# Fitting a nanobody to the strands of a Prp protease

A protein surface that mixes greasy and charged side chains sets a binder two tasks: covering the nonpolar patches, and giving nearby charges partners that make up for displaced water. The site here, on the ribosomal processing cysteine protease Prp from a Clostridiaceae bacterium, posed that problem, with tryptophan and valine among arginines and glutamates, mostly on β-strands.

The target sequence: MIEVRVSKWGGVCSLVVEGHAGAAPKGRDIVCAAASALVYALDGTLRAFGAVVEGGLSPGRAVIRCGDNDRVRTAFLVAAVGFAQLQASYPQFVRASFEGLSC

The starting binder, a 117-residue nanobody: EVQLVESGGGLVQTGGSLRLSCTASGSISRFWFMGWYRQVPGTQYELVAGIFRSGGTYYEDSVKGRFTISRDNAKNTLYLQMNSLKPEDTGMYYCAGRDDRYSSDSWGQGTQVTVSS

In silico complex, binder last:
Amino acid sequence: MIEVRVSKWGGVCSLVVEGHAGAAPKGRDIVCAAASALVYALDGTLRAFGAVVEGGLSPGRAVIRCGDNDRVRTAFLVAAVGFAQLQASYPQFVRASFEGLSC
Amino acid sequence: EVQLVESGGGLVQTGGSLRLSCTASGSISRFWFMGWYRQVPGTQYELVAGIFRSGGTYYEDSVKGRFTISRDNAKNTLYLQMNSLKPEDTGMYYCAGRDDRYSSDSWGQGTQVTVSS
């Protein structure tokens, strides 16, 4: 199970992704690959903005946090929508929760 | 549950300085983010300054260069040094912290800052 929390709280946008999907063997797990792509796209987009990105990316856990503004909020919303769609397609492998963002 | 109590507010003239303190009943290292928020009556809270567990800081554009956030983990205290104060800095200032463990947050009761012209 991949657990995802995406939030806008107190002027800070936060994404936390933990766990493993277990949808297929390592290297063939399309659910884990999709989750990773969403995480890397968010991280890369924020860095392209020149934003200060807090947190860290490691096996089985990703934390991306950034001060809120219009561009940052939009980037986090894209990731949130992506994880909501992934949960809809793979509800047994992905559980996503959202706070302060509409998905 | 960690309780937060603000102090150091008051009445000050334009151009003056204040130092706000936020003392916690427990370890502030549990918070991945702590911030100072202000509210003018009838408005939403706005983040003025924040500090991540890593030590990274955030400042609202209107306070950059005038305000400094800092913390002392040994004293479980968060600080806001407020310099070159302006009437628009007037408001109730709240300390808050966010802990990932239960999607929980802690808020103080606030301290009033009033900047006279």

All structures and binding outcomes below were computed, not measured. Residues are numbered sequentially along each chain, without an antibody numbering scheme. Each variant was built on and compared with the parent sequence, meaning the best design up to that point.

## D100E

The binder's Asp100, in CDR3, formed a salt bridge with the target's Arg65. With D100E, which lengthened the acid by one carbon, the predicted hold on the target loosened greatly. The bridge survived, but the binder's Trp32 lost touch with the target's Ser14. The longer side chain may have shifted its neighbors in this setting.

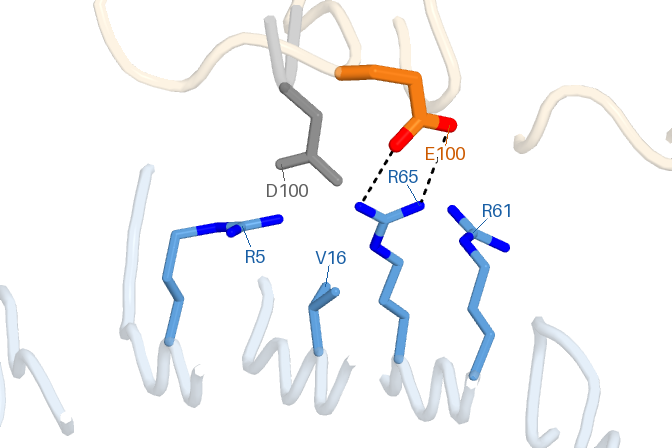
D100E near the target's Arg5, Arg61 and Arg65, with the old side chain gray, the new one orange and target residues blue. These views use one predicted model apiece and draw its polar contacts as dashes; the discussion ignores those that don't recur across predictions.

## F33L, S54T and G56R

Phe33 in CDR1 rested against the target's Val12. In CDR2, Ser54 hydrogen-bonded to the target's Glu54, which Gly56 only grazed. Mutating all three probably made a far worse binder. The model could not place it reliably, so there were no contacts to single out a cause.

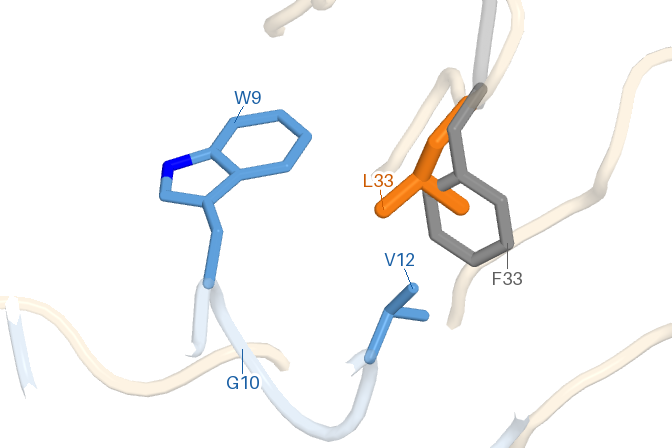
F33L beside the target's Trp9, Gly10 and Val12.

## D105E

Asp105 in CDR3 lay against the target's Trp9 and hydrogen-bonded to it. Per the model, D105E probably lowered affinity. Glutamate kept both interactions, so the contacts did not explain the drop, though a more flexible side chain may cost more to hold still.

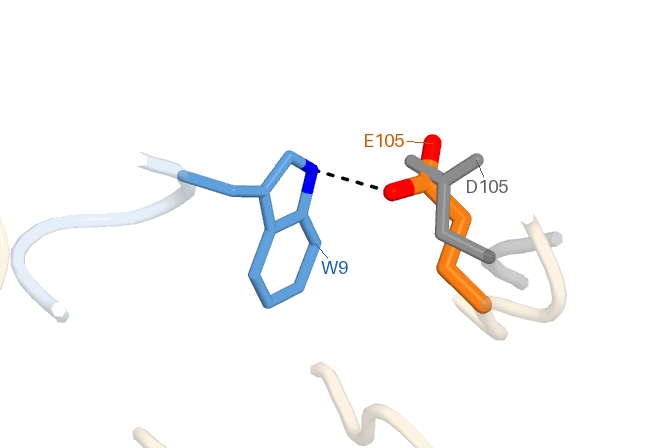
D105E next to the target's Trp9.

## F52S, Y58L and D100G

In CDR2, Phe52 covered the target's Val12 and Glu54, and Tyr58 lay on its Gly67. Asp100 paired with the target's Arg65. Replacing all three was a large predicted setback, with no dependable binding geometry. Giving up two rings and a charge at once may have stripped away too much.

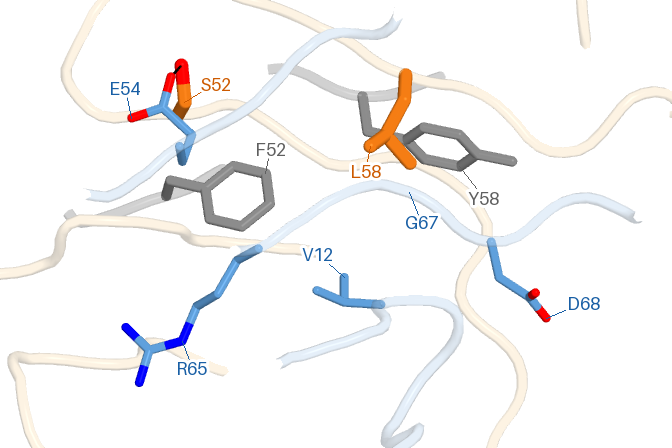
F52S and Y58L with the target's Val12, Glu54, Arg65 and Gly67.

## R98K

Arg98 in CDR3 leaned on the target's Trp9 and formed a salt bridge with its Glu99. The R98K variant was expected to bind far less avidly than the parent sequence, and its position on the target was uncertain. Lysine kept the charge, but in these surroundings arginine's reach or flat guanidinium group may have mattered.

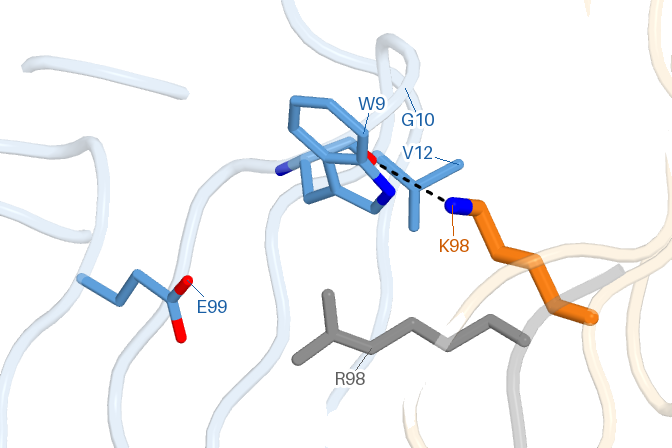
R98K near the target's Trp9, Val12 and Glu99.

## F52W and R98K

This variant enlarged the ring that touched the target's Val12 and Glu54, and again replaced the arginine that met its Trp9 and Glu99. The modelled grip weakened, though less than with R98K alone.

Trp52 reached further, adding the target's Arg65 and Cys66, while Lys98 traded arginine's partners for Val12. The binder's Asp100 gained a salt bridge to the target's Arg61, but Trp32 left the target's Ser14 and Asp105 stopped packing on Trp9. The larger ring seemed to offset part of the cost of lysine.

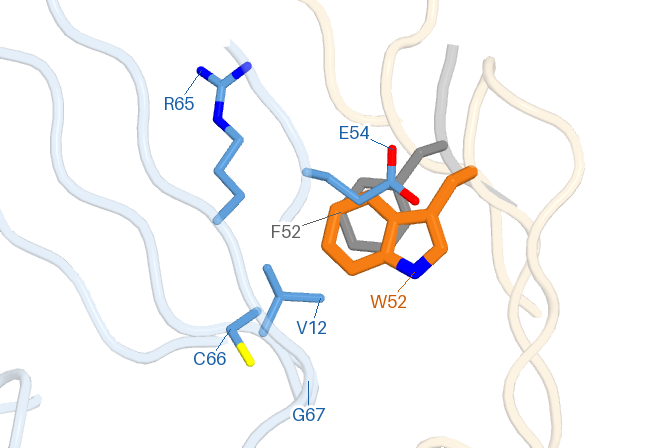
F52W among the target's Val12, Glu54, Arg65 and Cys66.

## R98H

Histidine next replaced Arg98, the partner of the target's Trp9 and Glu99. The result was probably a much poorer binder, with no convincing placement. Short and mostly uncharged at neutral pH, histidine was unlikely to reproduce the salt bridge.

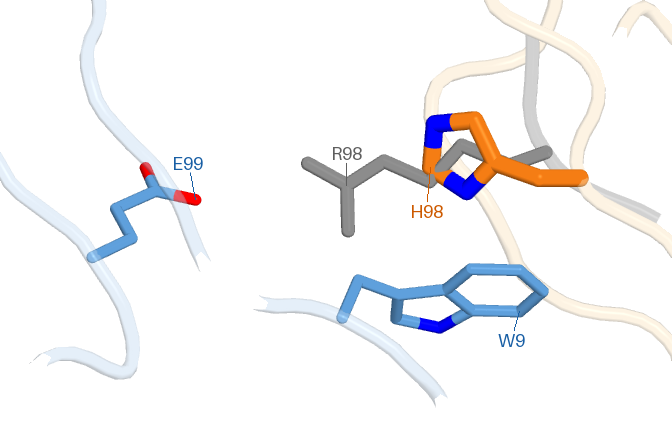
R98H with the target's Trp9 and Glu99.

## F52L, S54P and D100G

These mutations replaced the ring on the target's Val12 and Glu54, the hydroxyl bonded to that glutamate, and the acid paired with its Arg65. In the model, affinity fell sharply and no reliable complex emerged. Proline and glycine could not supply the old side-chain bonds and might have reshaped their loops, but the individual effects were inseparable.

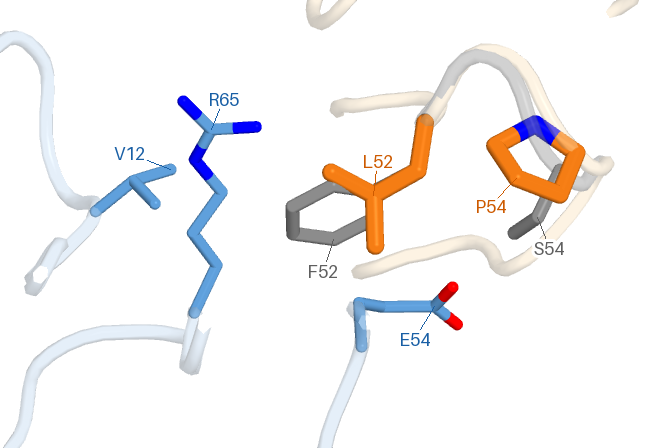
F52L and S54P, laid onto the parent's pose, near the target's Val12, Glu54 and Arg65.

## Y58L, R98K and D100E

Tyr58 touched the target's Gly67, Arg98 its Trp9 and Glu99, and Asp100 its Arg65. Together, the three mutations gave a predicted improvement, and this variant became the parent sequence.

Leu58 still lay on Gly67, Lys98 stayed on Trp9 without the Glu99 bridge, and Glu100 paired with Arg65. These contacts offered no explanation, and R98K and D100E had each scored badly alone. Perhaps the two CDR3 changes accommodated each other, or Leu58 altered the fit.

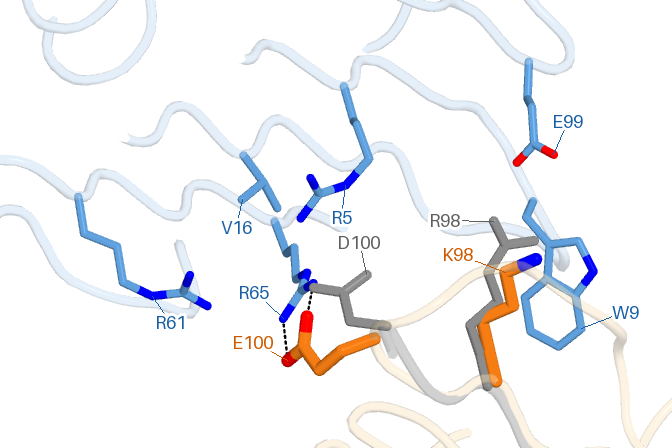
R98K and D100E with the target's Arg5, Trp9, Arg65 and Glu99.

## F33I, F52Y and S54T

Phe33 and Phe52 both touched the target's Val12, while Phe52 and Ser54 met its Glu54. With these three mutations, the binder was expected to bind much less avidly than the parent sequence.

All those contacts persisted. Ile33 also reached the target's Trp9 and Thr54 added packing on Glu54, while the binder's Leu58 left Gly67. The contacts hardly accounted for so large a drop, although losing the flat ring at 33 may have contributed.

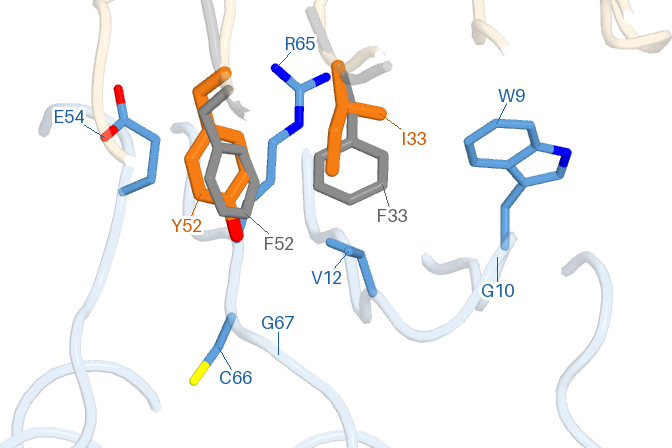
F52Y and F33I around the target's Trp9, Val12 and Glu54.

## F52W and Y102P

Phe52 sat on the target's Val12 and Glu54, and Tyr102 in CDR3 rested on its Arg5. With F52W and Y102P, the computed hold tightened, and both were carried forward.

Trp52 again extended to the target's Arg65 and Cys66, while Pro102 made no lasting contact. The binder's Leu58 left Gly67, and its Arg53 came near the target's Arg65, a potentially repulsive pairing. The broader ring was a plausible source of the gain, but proline might also have helped by stiffening CDR3.

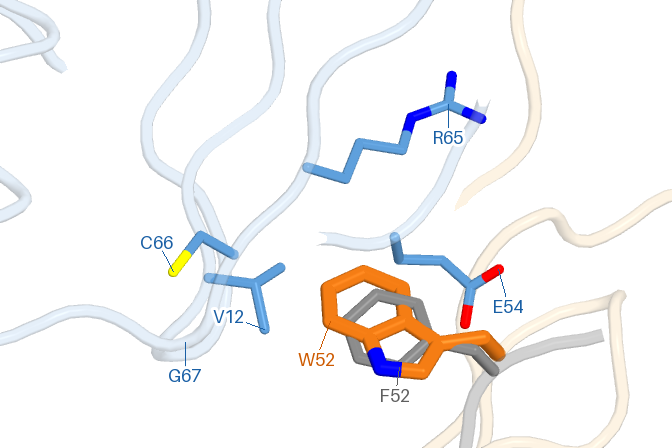
F52W against the target's Val12, Glu54, Arg65 and Cys66.

## F33L

Here Phe33, on the target's Val12, was changed alone. The prediction was a far worse binder. Leu33 still touched Val12, but the binder's Trp32 lost the target's Ser14 and its Ala96 lost Trp9. Even Arg53 moving away from the target's Arg65 did not compensate. The phenyl ring apparently supported the surrounding packing in a way leucine could not.

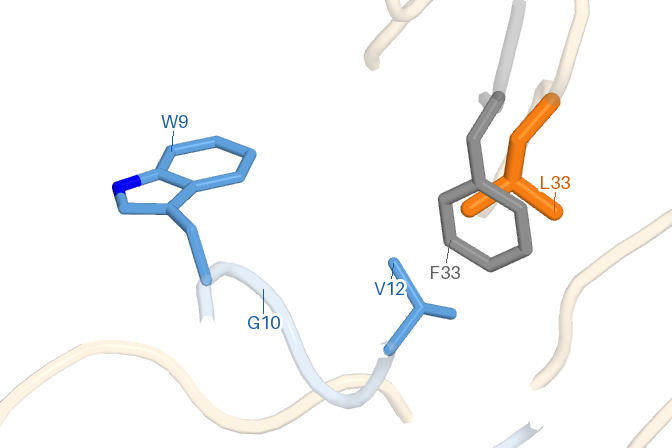
F33L near the target's Trp9, Gly10 and Val12.

## F33S, K98L and E100L

In the current parent sequence, Phe33 covered the target's Val12, Lys98 lay on Trp9 and now bridged to Glu99, and Glu100 paired with Arg65. According to the model, mutating all three probably cut affinity steeply. No trustworthy arrangement was found, consistent with removing a nonpolar contact and charge pairing together.

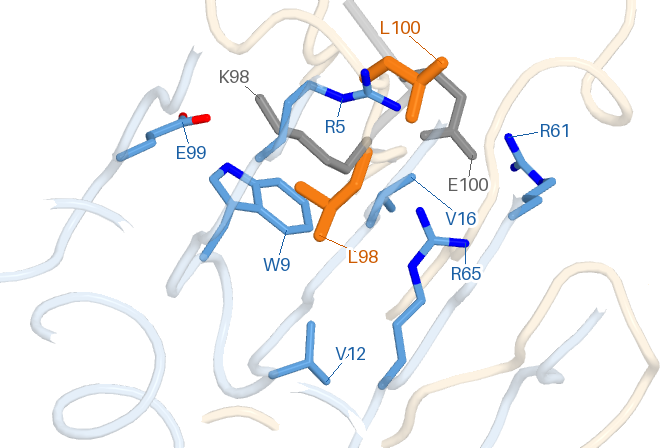
E100L and K98L, laid onto the parent's pose, near the target's Trp9, Arg65 and Glu99.

## W52F, K98P and S103N

Trp52 spanned the target's Val12, Glu54, Arg65 and Cys66, and Lys98 met its Trp9 and Glu99. Ser103 in CDR3 just brushed Glu99. The combination was a major predicted setback.

Phe52 fell short of Cys66, Pro98 kept Trp9 but had no charge for Glu99, and Asn103 remained marginal. Elsewhere, the binder's Tyr37 gained Trp9 and Leu58 regained Gly67, while Leu47 left the target's Gly11 and Arg53 withdrew from Arg65. The smaller ring and missing salt bridge were likely contributors.

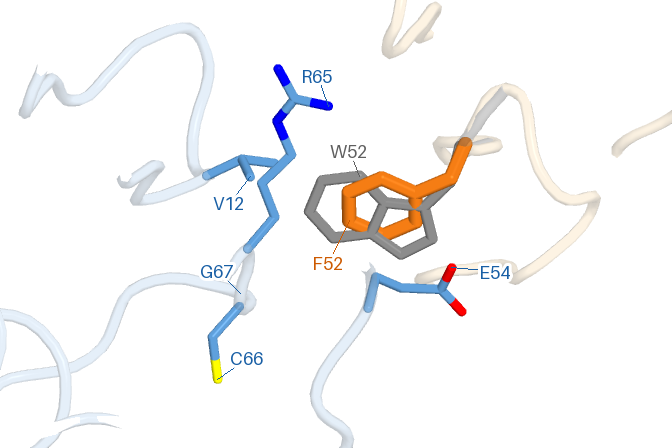
W52F with the target's Val12, Glu54, Arg65 and Cys66.

## F33W and W52K

Both original rings touched the target's Val12, with Trp52 also covering Glu54, Arg65 and Cys66. This variant was expected to bind far more weakly than the parent sequence, and it had no well-defined position. Tryptophan may have crowded position 33, while lysine at 52 would have put a positive charge near Arg65.

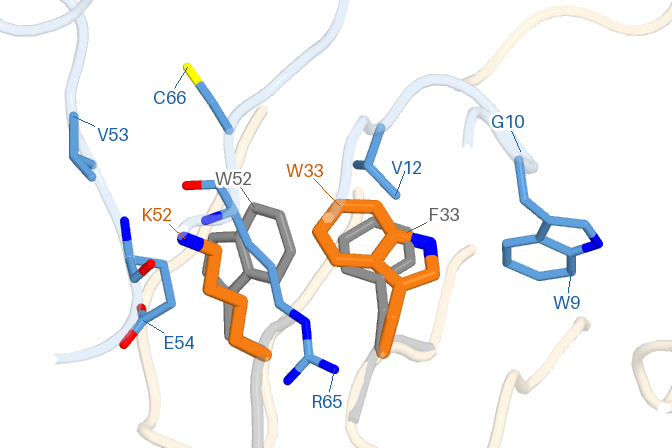
F33W and W52K, laid onto the parent's pose, around the target's Trp9, Val12, Glu54 and Arg65.

## F33I and W52P

The same two rings over the target's Val12 were exchanged for isoleucine and proline. The predicted hold slackened greatly, leaving the docking unresolved. Both replacements were nonpolar, but they probably lacked the breadth to cover this surface.

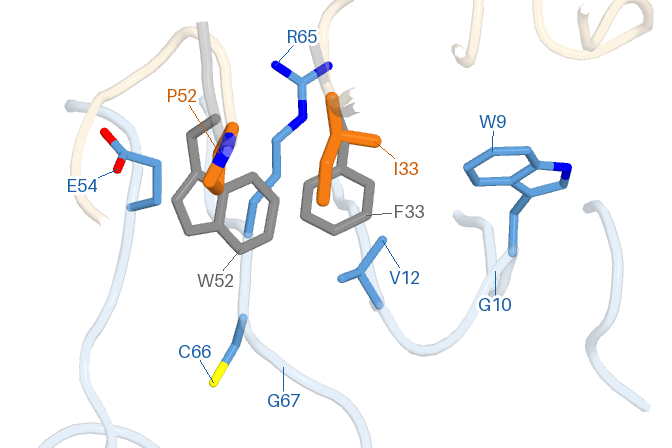
F33I and W52P, laid onto the parent's pose, near the target's Trp9, Val12 and Glu54.

## S103N

Ser103, which scarcely reached the target's Glu99, was now mutated alone. This probably made a better binder, and it became the parent sequence. Asn103 packed against Glu99 and made a hydrogen bond with it involving backbone. The slightly larger side chain apparently filled out a loose edge, something it had not done alongside W52F and K98P.

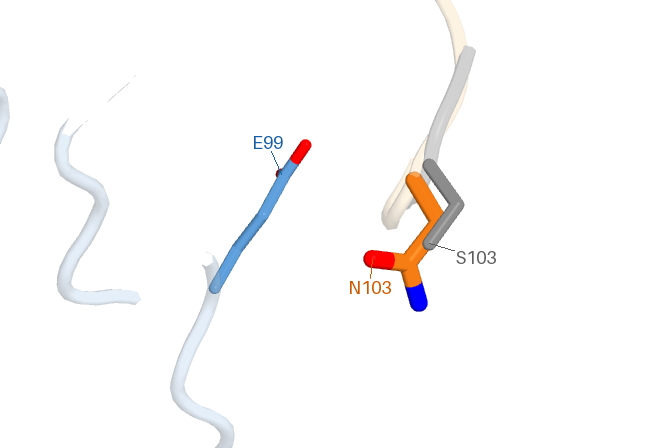
S103N beside the target's Glu99.

## W32Y, F33G and W52E

Trp32 in CDR1 lay across the target's Val12, Ser14 and Arg65. Phe33 touched its Trp9 and Val12, and Trp52 its Val12, Glu54, Arg65 and Cys66. Per the model, replacing all three probably lowered affinity a great deal.

The binder docked differently. Tyr32 hydrogen-bonded to the target's Arg5, Gly33 only skimmed Trp9, and Glu52 lay on Trp9 while bonding to the backbone of Gly11. Losing the aromatic cluster around Val12 likely removed what had set the original orientation.

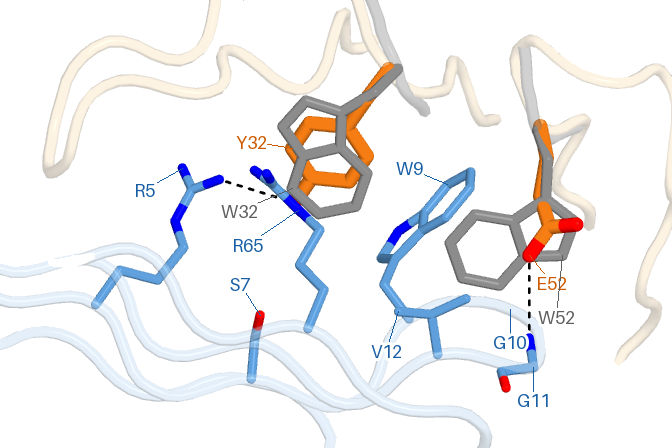
W52E and W32Y, with the parent laid onto the variant's pose, near the target's Arg5, Trp9, Gly11 and Val12.

## The resulting design

The best design carried F52W, Y58L, R98K, D100E, Y102P and S103N. Its modelled interface was confident, and it was predicted to bind far better than the starting nanobody.

Its sequence: EVQLVESGGGLVQTGGSLRLSCTASGSISRFWFMGWYRQVPGTQYELVAGIWRSGGTLYEDSVKGRFTISRDNAKNTLYLQMNSLKPEDTGMYYCAGKDERPNSDSWGQGTQVTVSS

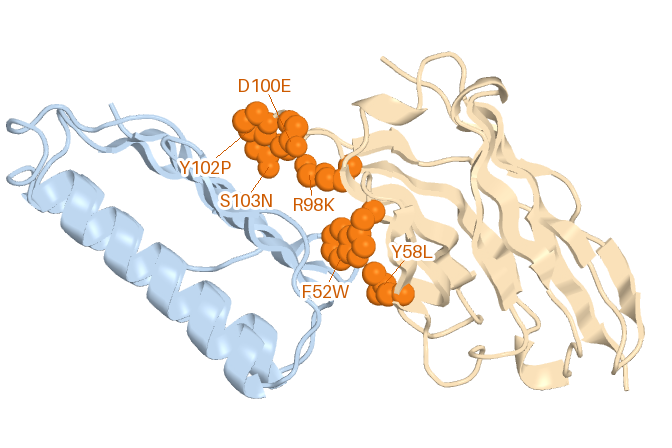
The final complex, with the target pale blue, the binder pale orange and side chains that differ from the start as orange spheres.

## What this target wants

The predictions favored aromatic cover for the target's Val12 from the binder's Trp32, Phe33 and Trp52. Every variant that replaced Phe33 fared far worse, even with leucine alone. Tryptophan gave the widest reach at 52, although its benefit always appeared alongside another mutation.

The target's Trp9 was the other center of packing, surrounded by the binder's Phe33, Ala96, Lys98, Asp105 and Trp107. Aspartate was preferred to glutamate at 105. The framework's Tyr37 and Leu47 met the neighboring Gly10 and Gly11, but were never varied.

For the target's charges, the favored design offered a long basic residue at 98 and asparagine at 103 for Glu99, an acid at 100 for Arg5 and Arg65, and serine at 54 for Glu54.

The predictions argued against shrinking the aromatic cluster, removing the charges at 98 and 100, or assuming that a conservative swap is harmless. Lysine at 98 and glutamate at 100 were favored only once introduced together with Leu58, so they are best treated as a set.